An exposed tyrosine on a strand, next to a run of helical residues, marks the binding site on this target, a stress-response A/B barrel domain-containing protein from Rhodococcus. The binder is an 80-residue minibinder that meets the site with its second and third helices. All structures and binding effects described here are computed, and none is measured in a laboratory.

Target sequence: MLNHVVTFKWKQDISDEHIESFHEALSAVSEKIPEVVEYRYGRDLALKPGSGDYAISATFEDVPDFRTYLAHPDHVRLVQEFISVMAESYSSVQIEFASR

Starting binder sequence: SMSAEEQIRAADKLAVMAKSKAEAARAKAEASGSKEDQIQHSLAEQNEEMVLAVMDVLSRGKASPDIEEEIRSLSLLLNQ

This is the structural model for those sequences.
């Protein structure tokens, strides 16, 4: 299986309301894209100094399903409406793992 | 509504544009080193990856109204 992990750092002065709108948009994506096996997302808990601000973890069966997710209109809308205006930086990794 | 051939042609045009923008954004970020130019480069690469993903879906014969809508969204994003 494939796990896609993204961490974000927000631009200065991104409001809680803006982050909540992003959170709601992610909830809608998880319901609409059947290729997403598991979709976890949320604010950093501030447990360690130097942590990012927000993370997404998405699970797919394989690379073609991950690419179908990237190509999905609702995913492109997330990038256009939220990530491009909110993020100061982000990083991602894609890893392979065995399902239990 | 777009035919599968029209979707492929539109995606090919977007891929040329997305690659050109990512190359330009990379060069600008390398010259300036600024955080703003670095995030713009990262976003341009993300846009290119999304176009390449659309081309991958189309190459597998999976043209659809969902892909047509994404092509329109990517066209708006890339022409900003």
């Amino acid at each position: 299986m494939l796990n896609h992990v993204v961490t974000f750092k927000w631009k200065q002065d991104i409001s809680d309301e803006h982050i909540e709108s992003f959170h709601e948009a992610l909830s809608a994506v998880s319901e609409k894209i059947p290729e997403v096996v598991e979709y976890r997302y949320g604010r950093d808990l501030a447990l360690k100094p130097g942590s990012g601000d927000y993370a997404i973890s998405a699970t797919f069966e394989d690379v073609p399903d991950f690419r179908t997710y990237l190509a999905h209109p609702d995913h492109v809308r997330l990038v256009q409406e939220f990530i491009s205006v909110m993020a100061e930086s982000y990083s991602s990794v894609q890893i392979e793992f065995a399902s239990r | 509504s777009m035919s599968a051939e029209e979707q492929i042609r539109a995606a090919d045009k977007l891929a040329v544009m997305a690659k050109s923008k990512a190359e330009a954004a990379r060069a600008k970020a390398e010259a300036s080193g600024s955080k703003e130019d670095q995030i713009q480069h990262s976003l341009a690469e993300q846009n290119e990856e999304m176009v390449l993903a659309v081309m991958d879906v189309l190459s597998r014969g999976k043209a659809s109204p969902d892909i047509e809508e994404e092509i329109r969204s990517l066209s708006l994003l890339l022409n900003q």

Each round makes one swap in the reference, meaning the best design so far, beginning with the starting binder. A swap is carried forward only where stated.

## Round 1: Leu43Gln

The predicted effect of Leu43Gln on binding is negative. Binder Leu43, on helix 2, rests against target Ser84, whereas the glutamine variant cannot be placed on the target with confidence. An aliphatic side chain probably suits this spot better than a polar amide.

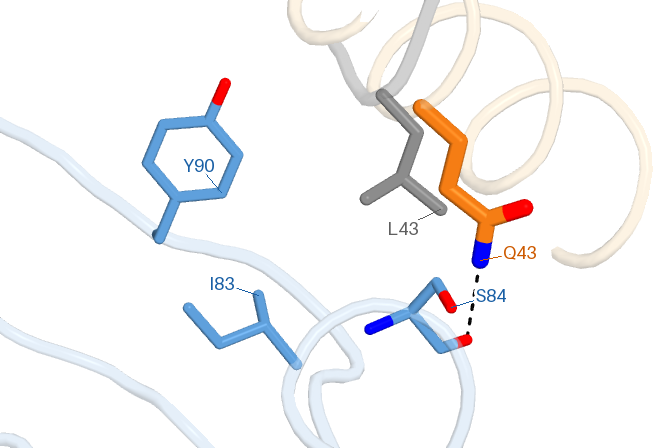
Leu43Gln near target Ile83, Ser84 and Tyr90, with the old side chain in gray, the new one in orange and target residues in blue. Each close-up shows one of several predicted models, with close polar atoms joined by dashes; the text follows the consensus of the predictions, so the two can differ.

## Round 2: Ser42Tyr

The Ser42Tyr variant is expected to associate far less readily than the reference. Binder Ser42, on helix 2, lies against target Tyr90 and hydrogen-bonds to it through the binder backbone. The variant has no reliable bound arrangement, which suggests that so close an approach leaves no room for another aromatic ring.

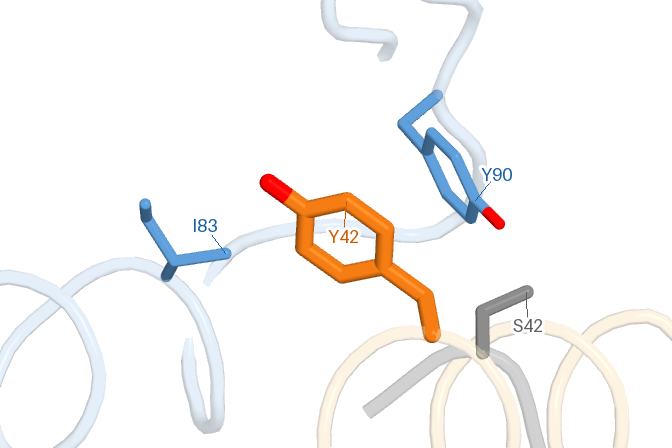
Ser42Tyr beside target Ile83 and Tyr90.

## Round 3: Arg60Glu

By the model's reckoning, the Arg60Glu variant is a much weaker binder than the reference. Binder Arg60, late in helix 2, only grazes target Pro64 and Thr68, yet with glutamate the binder's position becomes uncertain. The swap shortens the side chain and reverses its charge, but such faint contacts do not explain so large a loss.

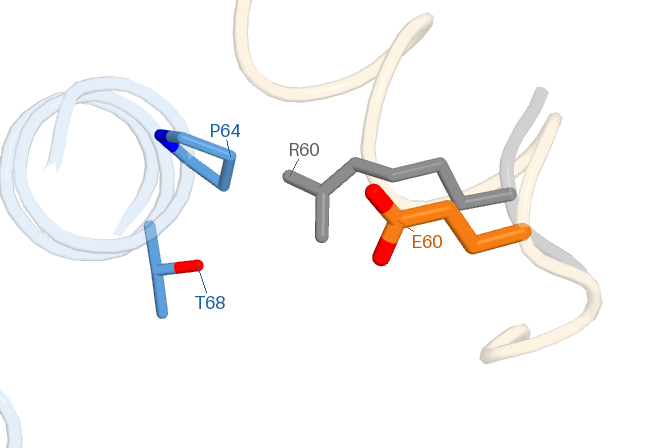
Arg60Glu beside target Pro64 and Thr68.

## Round 4: Ile39Gln

Ile39Gln makes predicted binding weaker. On helix 2, binder Ile39 covers target Ala87, Glu88, Ser89 and Tyr90, where a loop leads into the strand. No dependable complex emerges with glutamine. Although partly polar, this stretch seems to prefer nonpolar cover to an amide that needs hydrogen-bond partners.

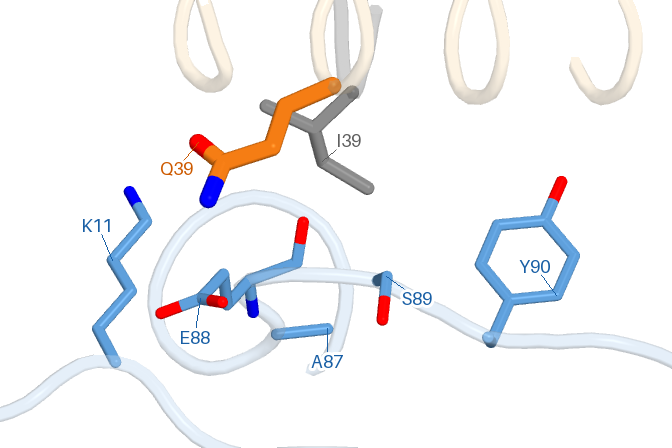
Ile39Gln with target Lys11 and the stretch from Ala87 to Tyr90.

## Round 5: Ser73Leu

The computed effect of Ser73Leu on binding is strongly positive, and the variant becomes the reference. Binder Ser73, on helix 3, scarcely reaches target Val76 and Gln80, whereas leucine settles against target Pro73, Val76 and Arg77. The larger side chain probably fills a gap, burying the proline ring, the valine and the aliphatic stem of the arginine.

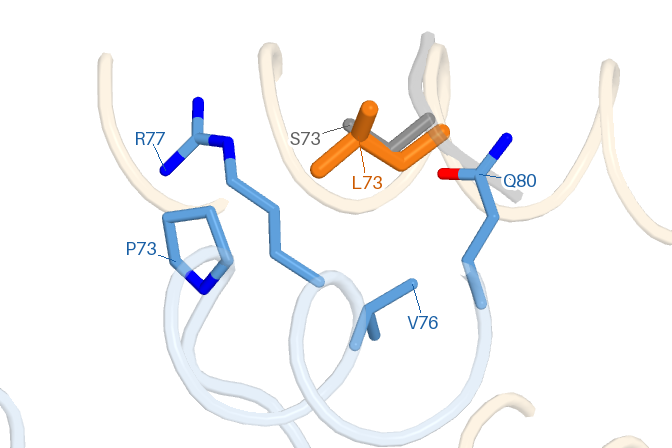
Ser73Leu among target Pro73, Val76, Arg77 and Gln80.

## Round 6: Arg60Met

With Arg60Met, the binder is predicted to associate far less readily than the reference. Binder Arg60 now lies against target Pro64 and hydrogen-bonds to its backbone. Methionine holds no lasting contact, and binder Asp66 also parts from target Pro73. Length alone appears insufficient without arginine's hydrogen-bonding guanidinium group.

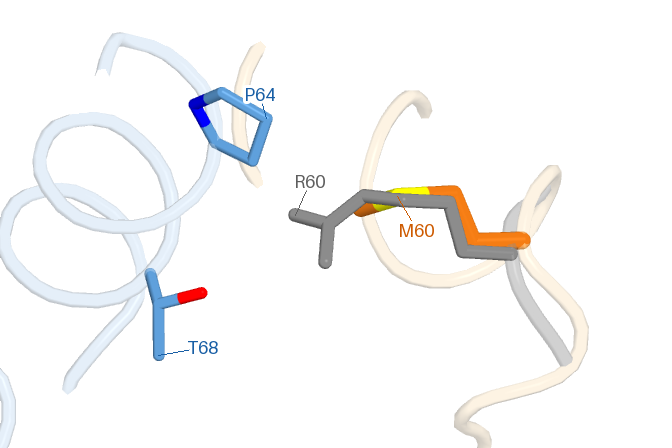
Arg60Met near target Pro64 and Thr68.

## Round 7: Leu77Glu

The model rates the Leu77Glu variant a stronger binder than the reference, and the swap is carried forward with Ser73Leu. Binder Leu77, on helix 3, leans on target Gln80, which glutamate only brushes. Elsewhere, binder Glu70 gains a hydrogen bond to the backbone of target His72, and the backbone of binder Leu73 gains one to target Gln80, while binder Ile39 loses touch with target Ser89. The benefit may therefore be indirect, with helix 3 seating differently once a water-friendly residue occupies this edge.

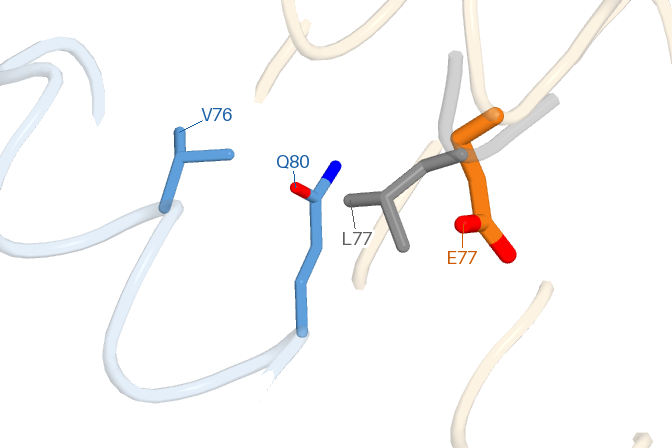
Leu77Glu beside target Val76 and Gln80.

## Round 8: Gln46Phe

Gln46Phe makes modelled binding much weaker. Binder Gln46, midway along helix 2, contacts target Val79. Phenylalanine keeps that contact and adds target His75, and binder Glu49 reaches target Leu70, but binder Arg60 loses a hydrogen bond that it makes to target Thr68 in the reference. The bulky ring may shift the helix at a cost that the extra packing cannot repay.

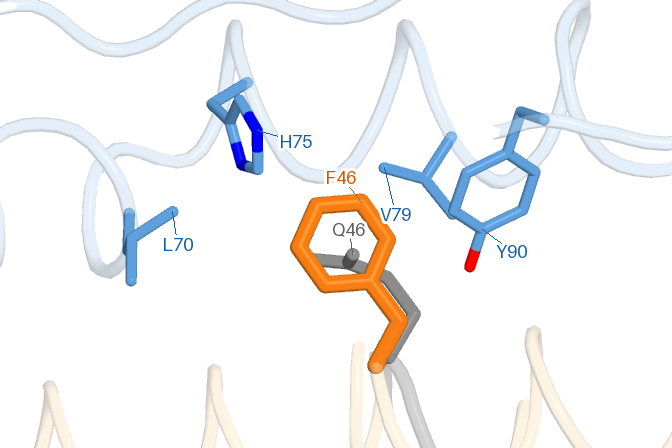
Gln46Phe among target Leu70, His75, Val79 and Tyr90.

## Round 9: Ser59Ala

The predicted effect of Ser59Ala is about neutral, and the reference keeps its serine. Neither side chain at this helix 2 position engages the target consistently, so the hydroxyl seems to matter little to the interface.

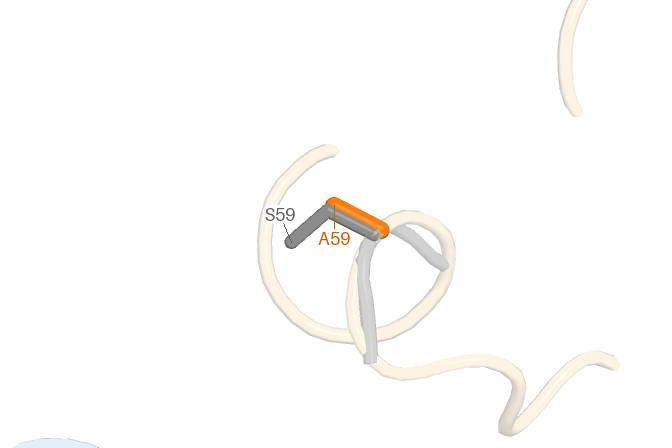
Ser59Ala, with no target residue near enough to be drawn.

## Round 10: Asp66Gly

The Asp66Gly variant is expected to associate less readily than the reference. Binder Asp66, early in helix 3, sits against target Pro73, which glycine hardly reaches. Binder Ile39 and Leu43 pick up target Ser89 and Tyr90, respectively, but the hydrogen bond from binder Arg60 to target Thr68 disappears. Besides removing a contacting side chain, flexible glycine may loosen the helix.

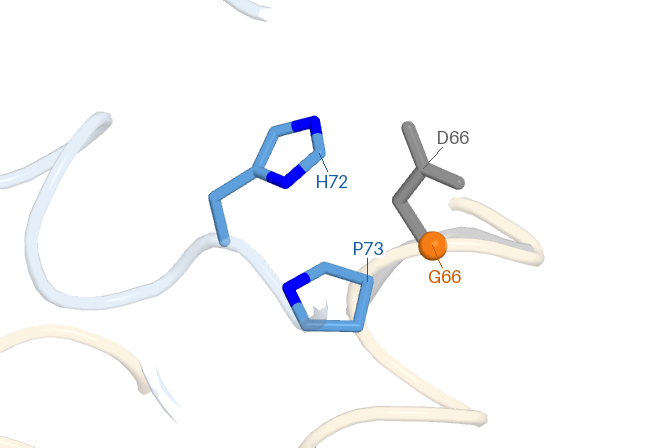
Asp66Gly beside target His72 and Pro73.

## Round 11: Leu43His

By the model's reckoning, the Leu43His variant is a far weaker binder than the reference. Histidine still meets target Ser84, but binder Ile39 loses target Ala87 and Tyr90, and binder Ser42 loses its backbone hydrogen bond to that tyrosine. New contacts from binder Gln46 to target Tyr90 and from binder Glu49 to target Leu70 do not compensate. As with glutamine, a polar replacement seems poorly tolerated, here apparently unseating its neighbors from the strand.

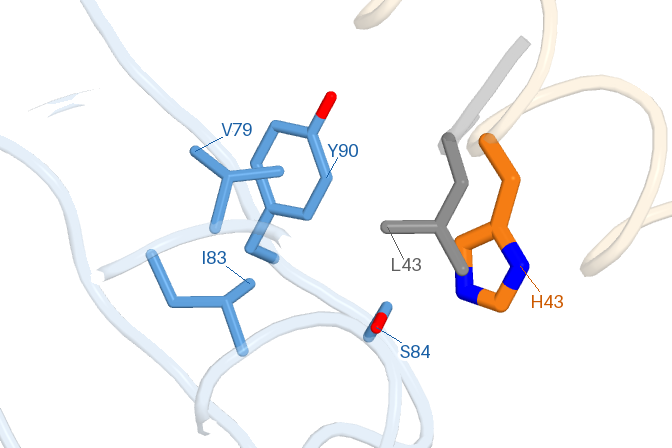
Leu43His among target Val79, Ile83, Ser84 and Tyr90.

## Round 12: Arg60Tyr

Arg60Tyr makes computed binding much weaker. Tyrosine preserves the packing against target Pro64 but makes neither of arginine's hydrogen bonds, to the backbone of that proline or to target Thr68. Binder Glu70 also loses its bond to the backbone of target His72. Together with glutamate and methionine, this points to a need for arginine's combination of reach and hydrogen-bond donors.

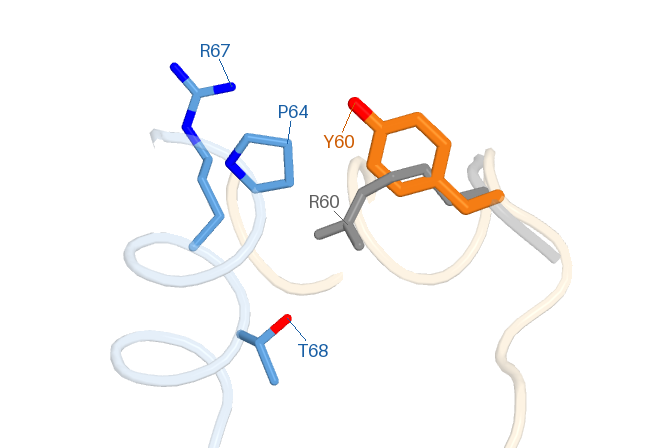
Arg60Tyr near target Pro64, Arg67 and Thr68.

## Round 13: Ile39Met

The modelled effect of Ile39Met on binding is roughly neutral, so isoleucine stays. Methionine retains the contacts with target Ala87, Glu88 and Tyr90 and adds target Ser89. Set beside the glutamine result, this suggests that nonpolar character counts for more here than exact shape.

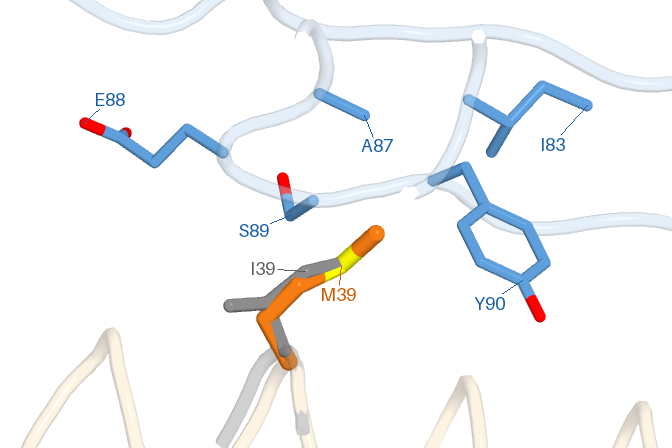
Ile39Met with target Ile83 and the stretch from Ala87 to Tyr90.

## Round 14: Gln46Val

The Gln46Val variant is predicted to associate far less readily than the reference. Glutamine reaches target Val79, but with valine no trustworthy placement of the binder is found. Valine is shorter and branches next to the backbone, so it may both fall short of the target and sit poorly in the helix.

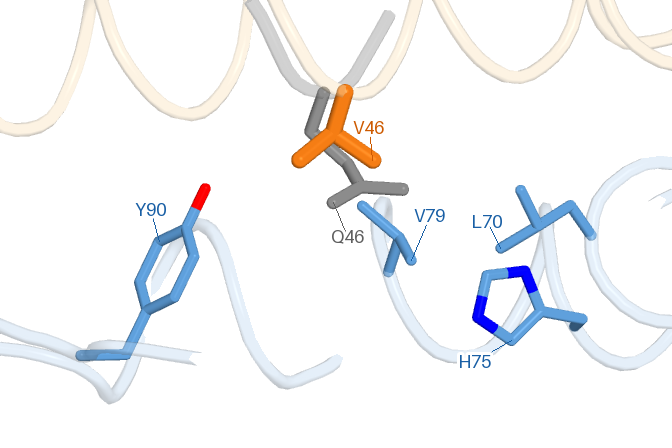
Gln46Val among target Leu70, His75, Val79 and Tyr90.

## Round 15: Ala53Glu

The model judges the Ala53Glu variant a much weaker binder than the reference. The methyl group of binder Ala53, on helix 2, nestles among target Arg67, Leu70 and Ala71. The variant yields no convincing complex. Despite the arginine nearby, this niche is probably too tight and too buried for a carboxylate.

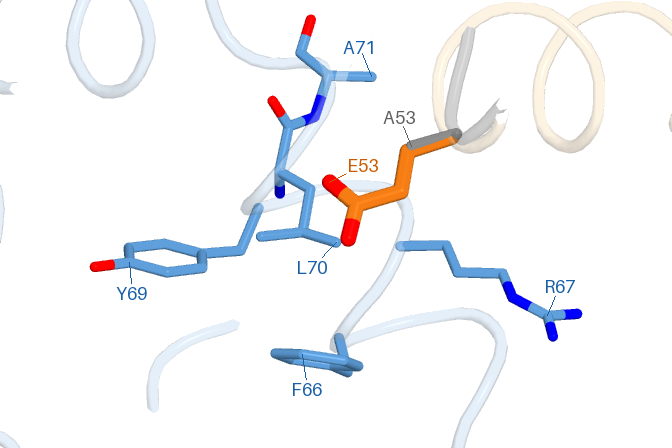
Ala53Glu, laid onto the reference's pose, with target Arg67, Leu70, Ala71 and their neighbors.

## Round 16: Leu73Pro

Leu73Pro makes predicted binding far weaker. Binder Leu73 covers target Pro73, Val76 and Arg77, and its backbone hydrogen-bonds to target Gln80, whereas the new proline merely skims that glutamine. Binder Glu69 also leaves target Pro73, and binder Glu70 loses its bond to the backbone of target His72. Proline probably distorts helix 3 as well as uncovering the patch, outweighing any relief as binder Arg72 separates from the like-charged target Arg77.

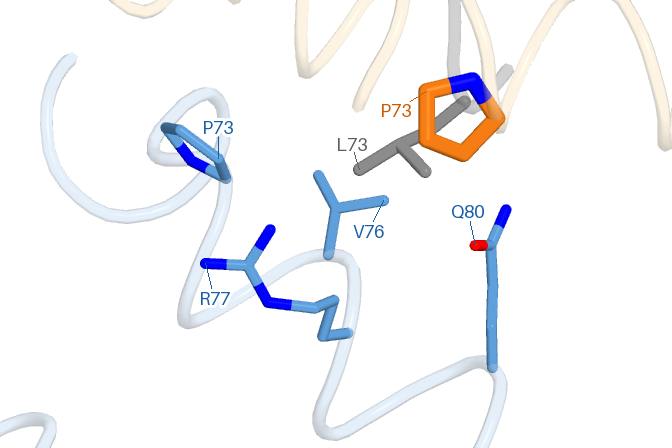
Binder swap Leu73Pro facing target Pro73, Val76, Arg77 and Gln80.

## Round 17: Glu70Ser

The computed effect of Glu70Ser on binding is positive, and the swap joins the reference. Binder Glu70, on helix 3, touches target Ala71, His72, Pro73 and Val76 and hydrogen-bonds to the histidine's backbone. Serine trades these for a hydrogen bond to the backbone of target Ala71. Binder Leu43 also gains target Tyr90, and binder Arg72 no longer sits close to target Arg77. A small hydroxyl side chain may fit more comfortably, permitting an arrangement with less charge repulsion.

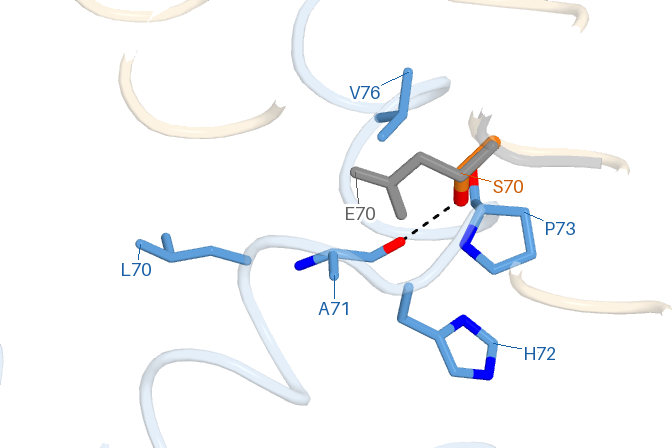
Binder swap Glu70Ser facing target Leu70, Ala71, His72, Pro73 and Val76.

## Round 18: Gln46Leu

The Gln46Leu variant is expected to associate about as readily as the reference and is not retained. Leucine meets target Val79 as glutamine does. Binder Glu36 gains a salt bridge with target Lys11, while binder Leu43 loses target Tyr90. Given the phenylalanine and valine results, size and shape seem to matter more here than polarity, since leucine and glutamine are both of medium length and unbranched next to the backbone.

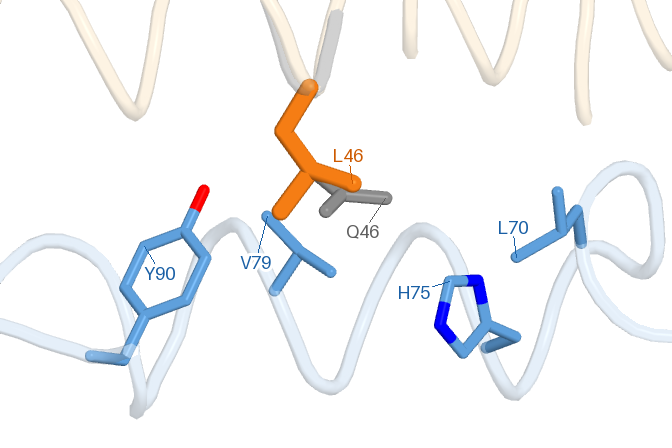
Gln46Leu among target Leu70, His75, Val79 and Tyr90.

## Round 19: Glu69Leu

By the model's reckoning, the Glu69Leu variant is about as good a binder as the reference, which stays unchanged. Binder Glu69, on helix 3, rests on target Pro73 and forms a salt bridge with target Arg77. Leucine keeps only the proline contact. The salt bridge may be worth little, as is common near water, or nonpolar packing may offset its loss.

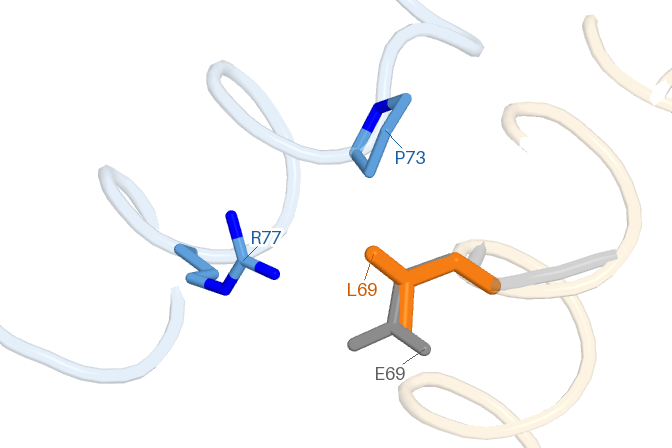
Glu69Leu beside target Pro73 and Arg77.

## The resulting design

The best design overall is Ser73Leu/Leu77Glu/Glu70Ser. It is predicted to bind far better than the starting binder, and its interface is modelled with confidence.

Final binder sequence: SMSAEEQIRAADKLAVMAKSKAEAARAKAEASGSKEDQIQHSLAEQNEEMVLAVMDVLSRGKASPDIEESIRLLSLELNQ

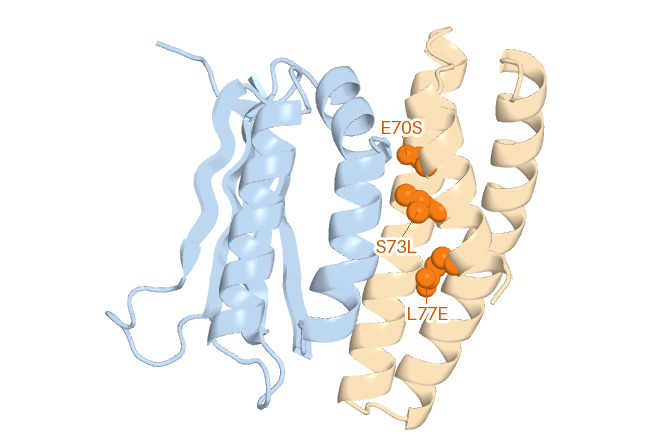
The whole final complex, with the target in pale blue, the binder in pale orange and the Ser73Leu/Leu77Glu/Glu70Ser side chains as orange spheres.

## What the predictions favor

Along binder helix 2, the predictions favor a hold at both ends of the site. Near target Tyr90, this means isoleucine or methionine at position 39, a small serine at 42 and an aliphatic leucine at 43. At the other end, it means arginine at 60, hydrogen-bonded to target Pro64 and Thr68. Between them, position 46 suits glutamine or leucine against target Val79, and position 53 suits alanine. Binder Met50 and Leu74 on target Val76, and the salt bridges from binder Lys35 and Asp56 to target Glu88 and Arg67, also belong to the modelled interface, although no swap tests them.

On binder helix 3, the largest predicted gain comes from leucine at 73, covering target Pro73, Val76 and Arg77. Serine is favored at 70, glutamate at 77 and aspartate over glycine at 66. Position 69 accepts glutamate or leucine, much as position 59, off the interface, accepts serine or alanine.

The predictions argue against polar replacements at binder positions 39 and 43, a bulky ring at 42 or 46, valine at 46, a large charged side chain at 53, glycine or proline at the tested helix 3 contacts, and giving up the arginine at 60.